Minibinder design against a Povalibacter putative repeat protein

The target was a putative repeat protein (TIGR01451 family) from Povalibacter, or possibly one domain of it.

Target sequence: MKSRATSDERRAVSQKGLMAAVTLGLCLSASARAQNCIELTTTAESEQQYVNEQGKKATRLVPLDKPVPGSEVVWTITAKNTCAKAVEHVVIANPVPEHMTYVASSAMGTGTDITYSVDGKEFKAAAALTSTHDGAVQPAKPDEYRAVRWSYAASFAPGSTAFVRYRARVD

Starting minibinder: MKKEIFYLDIDFEDLSPEEIEKVVKKIEKALKKYPGVFMGPLESEEDPPKNYEFRVDSKKGLEFLRRELKKILQ

Here is the predicted structure of the unmutated complex.
């Protein structure tokens, strides 16, 4: 094969969970460590265009810096099972931040079923989700989603990590 | 807690859209066998996207990913 896909490998030491250490880890995980052993880390990143070593345009994720209206933010949630035992029926839910709008079809997570909510309480598949406008019930549009939920059907083994992701745009 | 997350970015620069679809499907199938490996597209003008990011929770997962990519992209 004359041409090959190019790869760019980076190694990031988990930054003591820069976001997680401030919110989860250093509250000394009072909620995360004391209540359950699934450790959550949420990161905010943006796409950066660059020219790779082959002279081609490529994209990478970089830490979010000074977002402005219209900026698209990539939210990645990392869940680690720090329990000694497998955990069943793991559910990860994350609100779409205030002043941000969900980017349609952007939620993903290997091995998960994905549901959405317009009120942060009722979660349904996109095709079944509704909202009410002037007393009329209608299909919810992706820009009305206020939360995303990922559900694993499989057992979540000790020491395993799961990654889920969605995108939202700054209003 | 010291945990290393490994990152790999792949750009399918010389593949046609049909070839990208086939390759991505093969990768997705292989990844179902190995928890702790994530693949997601990065923003691209093209459909399907040509640029993908992988996140991997261990060196073993990274070696698995490299072996599978080598097989698929040969």

Every structure here, like every gain, loss or lack of change in binding, was computed rather than measured.

Round 1. Y7I, in the binder's first strand, was predicted to boost binding over the starting design. Like the tyrosine, I7 made a backbone hydrogen bond with target R10 and packed against R10 and A12, so the contacts did not explain the gain. Isoleucine's preference for strands may have helped. This variant became the template, the best design so far and the basis for the next mutation.

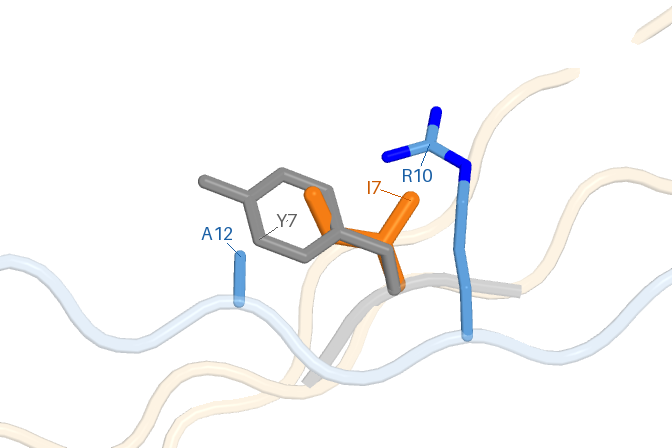
Y7I beside target R10 and A12, with the old side chain in gray, the new one in orange and target residues in blue. Throughout, dashed lines are the polar contacts of just the one model drawn; a bond that most other predictions lack is treated as absent in the text.

Round 2. With F38V, in the second strand, predicted affinity fell sharply. F38 had lain against target M108, F163 and R165, whereas the valine variant could not be placed reliably on the target. Valine was probably too short to cover a surface that the aromatic ring had spanned. F38 stayed.

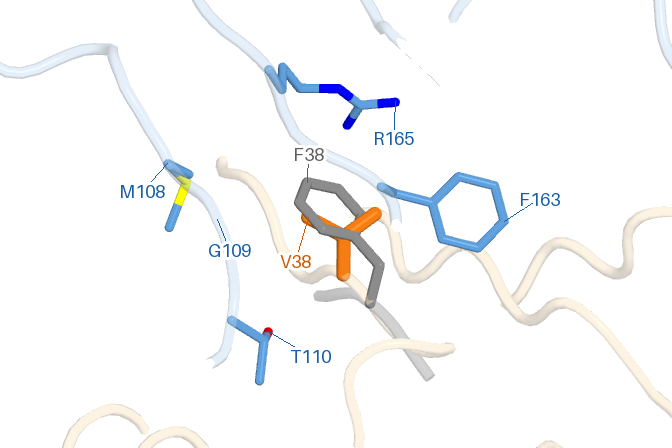
F38V with target M108, F163 and R165.

Round 3. L8M, in the first strand, gave a poorer predicted binder and was dropped. L8 had packed against target E9, but the more flexible methionine found no lasting partner. Elsewhere, binder S44 gained contacts with target E72 and R167, while binder E43 lost its backbone hydrogen bond to target E47. The effect thus seemed to reach beyond the mutated site.

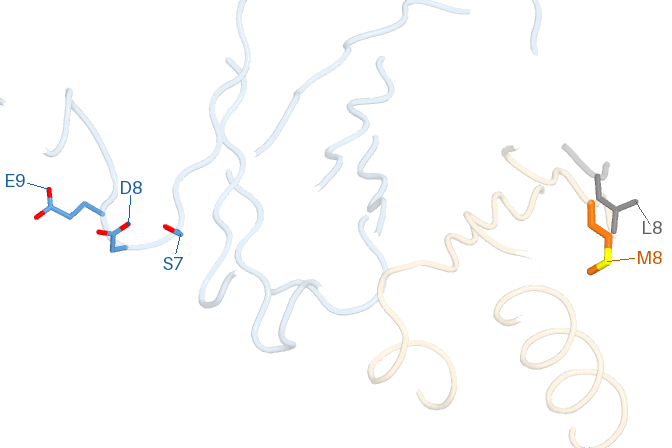
L8M near target S7, D8 and E9.

Round 4. E53R, in the third strand, made the modelled interaction much weaker. E53 had formed salt bridges with target R10 and R165 and rested against L61. With arginine, no dependable binding arrangement emerged, plausibly because the reversed charge turned attraction into repulsion. The template kept E53.

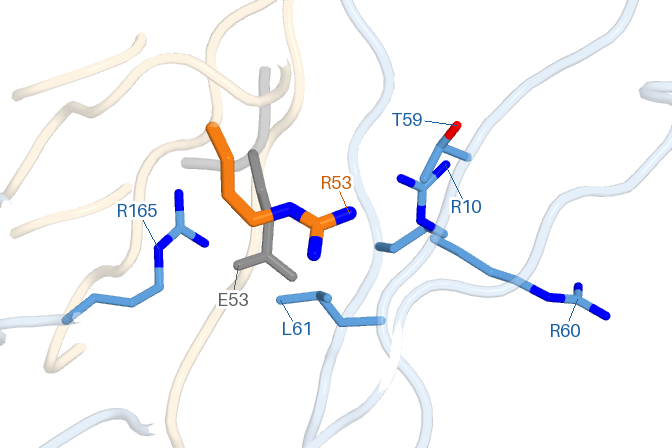
E53R with target R10, L61 and R165.

Round 5. G40I, in the second strand, was predicted to diminish binding severely and was discarded. G40 had only grazed target M108, and the isoleucine variant had no well-defined position on the target. A bulky, branched side chain may not have fitted where this strand passed M108 and R165.

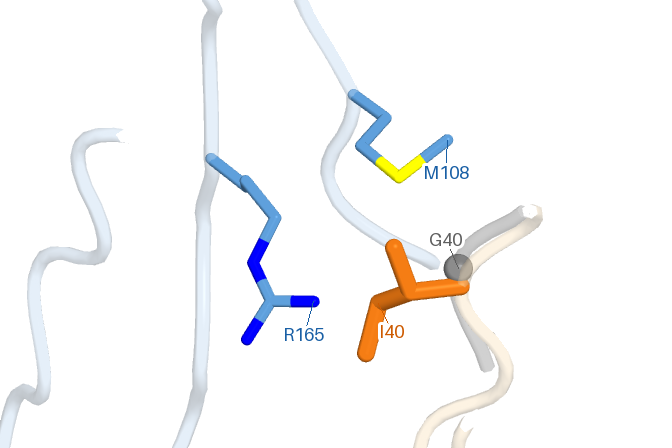
G40I beside target M108 and R165.

Round 6. The L31Q variant, mutated in the first helix, was predicted to bind far worse. L31 had made only marginal contact with target T110, yet the modelled complex became uncertain with glutamine. So light a contact hardly explained the loss; a polar side chain may have disturbed the binder's own hydrophobic packing. The template was unchanged.

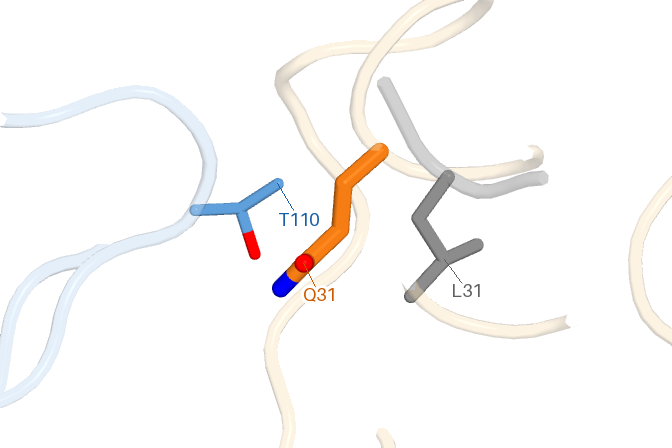
L31Q near target T110, with the variant laid onto the earlier design's pose.

Round 7. E13K, in the loop after the first strand, lowered predicted affinity. E13 had both packed against target K56 and formed a salt bridge with it. Lysine preserved the packing but not the charge pairing, the likely cause of the decline. Binder E4 also lost touch with target R11, while binder L73 reached target M1. E13 was retained.

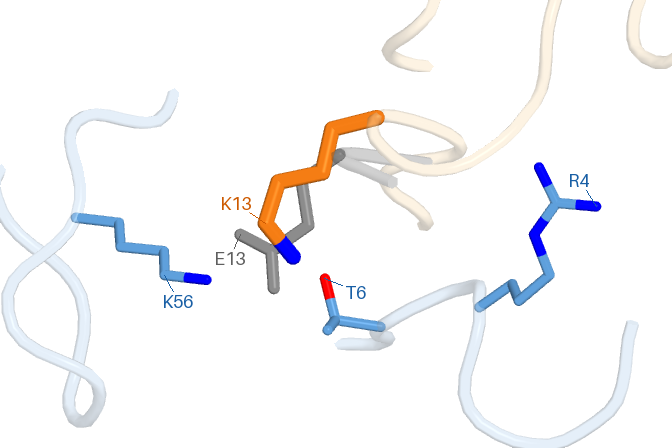
E13K with target R4, T6 and K56.

Round 8. With G40S, the modelled interaction got stronger. Where glycine had merely brushed target M108, serine hydrogen-bonded to target R165 and packed against it. It was apparently small enough for a space that had not suited isoleucine, and polar enough to engage the arginine. Binder K3, I5 and V37 gained contacts with target G159, T161 and T110 respectively, although binder L8 and E43 lost theirs with target E9 and E47. G40S joined Y7I in the template.

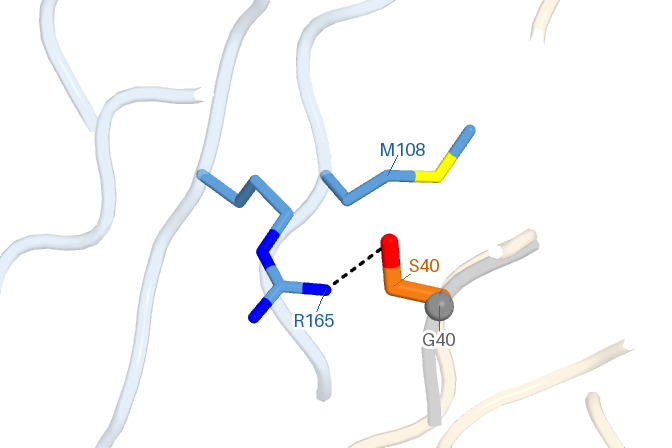
G40S beside target M108 and R165.

Round 9. S40E and P41L, made together in the second strand, gave a much poorer predicted binder. S40 had hydrogen-bonded to target R165, while P41 had packed against target M108 and made a backbone hydrogen bond to R167. The double mutant had no convincing placement. Glutamate may have been too large despite its complementary charge, or losing proline may have altered the backbone, but the effects could not be separated. Neither mutation was kept.

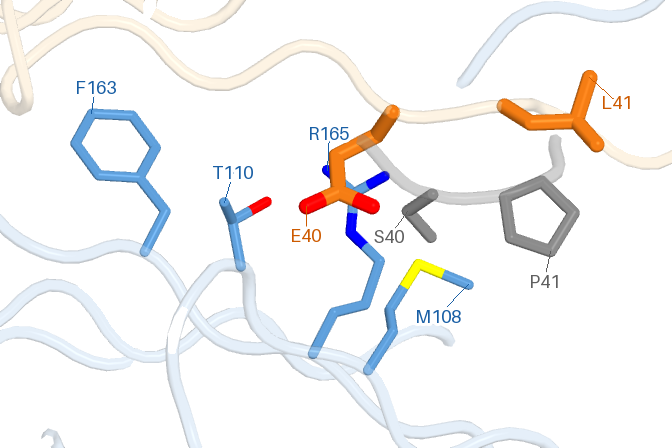
S40E and P41L with target M108, F163 and R165.

Round 10. E19Q, in the first helix, left predicted affinity about the same. Neither side chain held a persistent contact with the target, so the charge here seemed to matter little. The template kept E19.

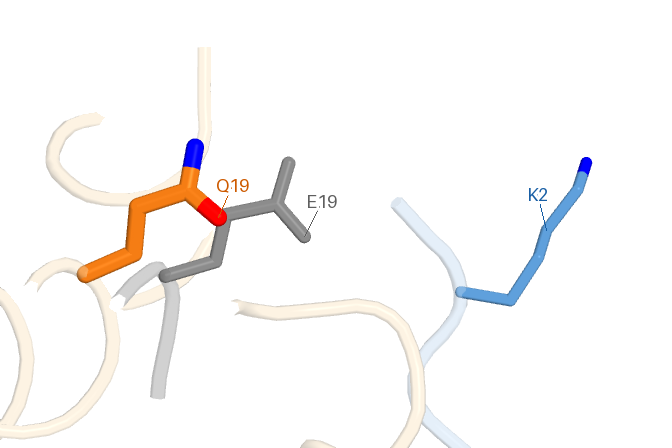
E19Q with target K2.

Round 11. L42I, in the loop after the second strand, was predicted to diminish binding. Isoleucine kept leucine's packing against target T59 and L61 and its backbone hydrogen bond to R167, and also touched R60. Binder L8 regained contact with target E9, but neighboring P41 lost its own backbone bond to target R167. Branching closer to the backbone may have shifted the loop enough to offset the added contacts. L42 remained.

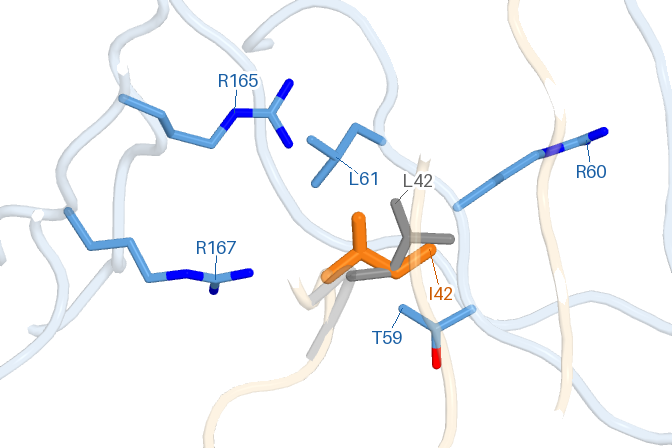
L42I with target T59, R60, L61 and R167.

Round 12. Combining D14G, in the loop after the first strand, with R55T, in the third strand, made predicted affinity fall steeply. D14 had scarcely reached target R4. R55 had formed a salt bridge with target E45 and packed against F163, despite lying near the like-charged R165. The variant could not be docked with any certainty. Losing the long, charged arginine was the likelier cause, though neither mutation was tested alone. Both were discarded.

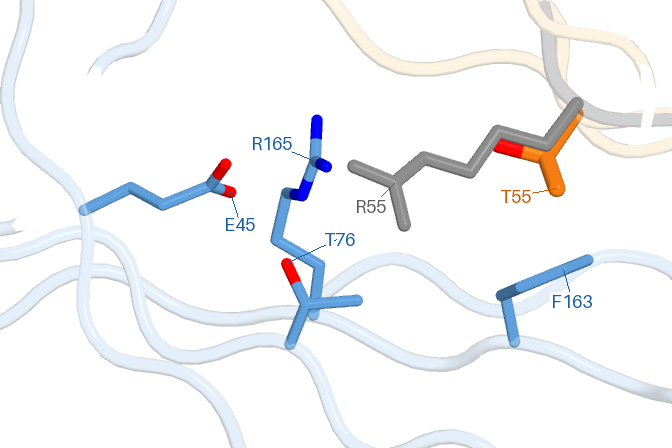
R55T with target E45, F163 and R165, with the variant laid onto the earlier design's pose.

Round 13. D9N, in the first strand, was predicted to bind about as well as the template. D9 had only skimmed target T6, R10 and T59, whereas N9 made a backbone hydrogen bond with target D8. The binder shifted, bringing its E43 back to target E47 but giving up the K3, I5 and V37 contacts gained in round 8. These changes may have cancelled out, and D9N was not carried forward.

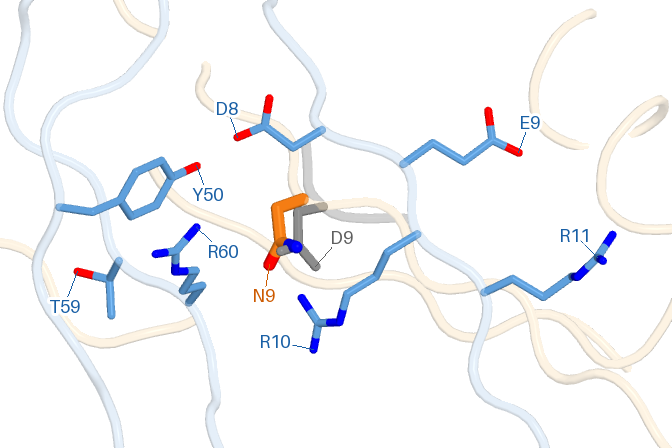
D9N near target D8, R10 and T59.

Round 14. With L31I, predicted affinity rose. Isoleucine packed against target T110, which leucine had only just reached. Taken with L31Q, this suggested that the position needed a hydrophobic side chain and that its shape mattered. Binder K3, F38 and E43 gained contacts with target K80, G109 and E47 respectively, while binder I5, L42 and S44 lost contacts with target T161, R167 and E47. L31I entered the template.

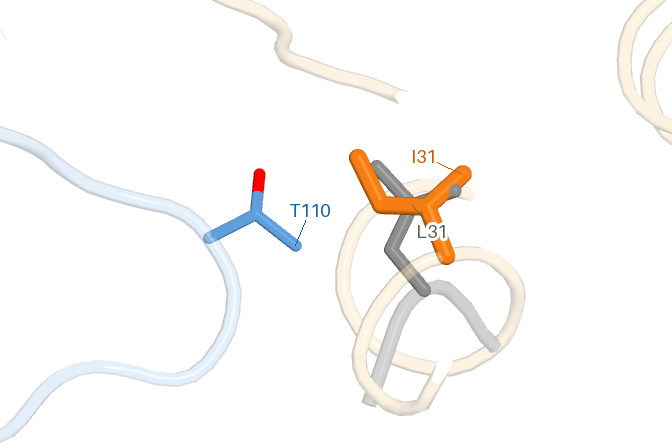
L31I beside target T110.

Round 15. E53Q made the modelled interaction weaker. Glutamine still hydrogen-bonded to target R165, but lacked glutamate's salt bridges with R10 and R165 and its packing against L61. Binder K3 and I10 also lost contacts with target G159 and S7. The order of glutamate, then glutamine, then arginine pointed to a preference for negative charge here, and E53 stayed.

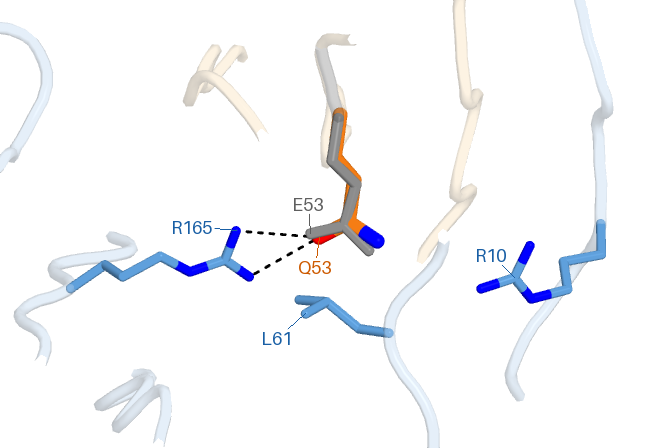
E53Q with target R10, L61 and R165.

Round 16. E43G, in the loop after the second strand, together with N51F, in the third strand, gave a better predicted binder. G43 kept the backbone hydrogen bond to target E47 and lost the one to T59, but no longer held a negative charge near E47. F51 packed against target A58 and T59, which asparagine had hardly contacted. Binder P35 also settled against target A154 and F156, and I5 returned to T161, while binder K3, I7 and D9 lost contacts with target K80 or R10. Reduced repulsion, added packing or both could have accounted for the gain. Both mutations were kept.

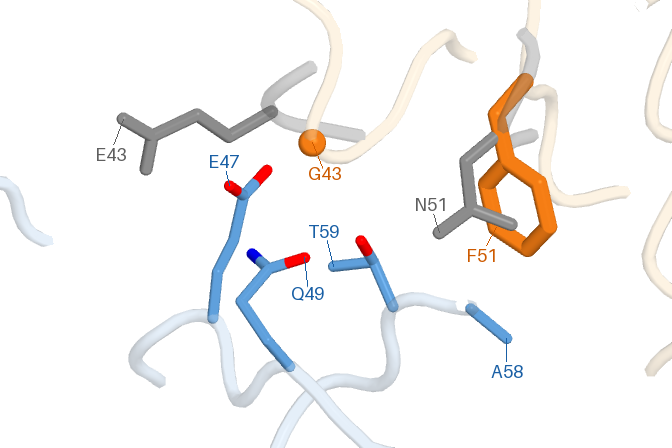
E43G and N51F with target E47, A58 and T59.

The best design overall carried Y7I, L31I, G40S, E43G and N51F. It was predicted to bind far better than the starting design, with a confidently modelled interface.

Final minibinder: MKKEIFILDIDFEDLSPEEIEKVVKKIEKAIKKYPGVFMSPLGSEEDPPKFYEFRVDSKKGLEFLRRELKKILQ

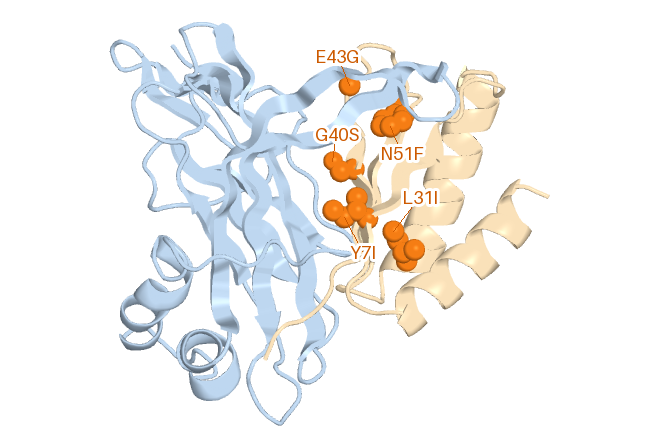
The final complex, with the target in pale blue, the binder in pale orange and the side chains that differ from the start as orange spheres.

The predictions favored a binder whose second and third strands covered the target surface around M108, F163 and R165. This called for a large aromatic side chain at binder position 38, a small polar one at 40 and a negative charge at 53 to pair with target R165. Binder R55, paired with target E45, and P41, against target M108, also appeared worth keeping, although each was changed only alongside another mutation.

Around that center, the predictions favored isoleucine at binder position 31 against target T110, leucine at 42 against T59 and L61, and glutamate at 13 opposite K56. Binder G43 and F51 were favored as a pair. In the first strand, I7 and L8 were preferred, though neither held a steady target contact in the final model. The changes to avoid, by these predictions, were shrinking F38, adding bulk at 40, making 31 polar, removing the negative charge at 53 and reversing the charge at either 13 or 53.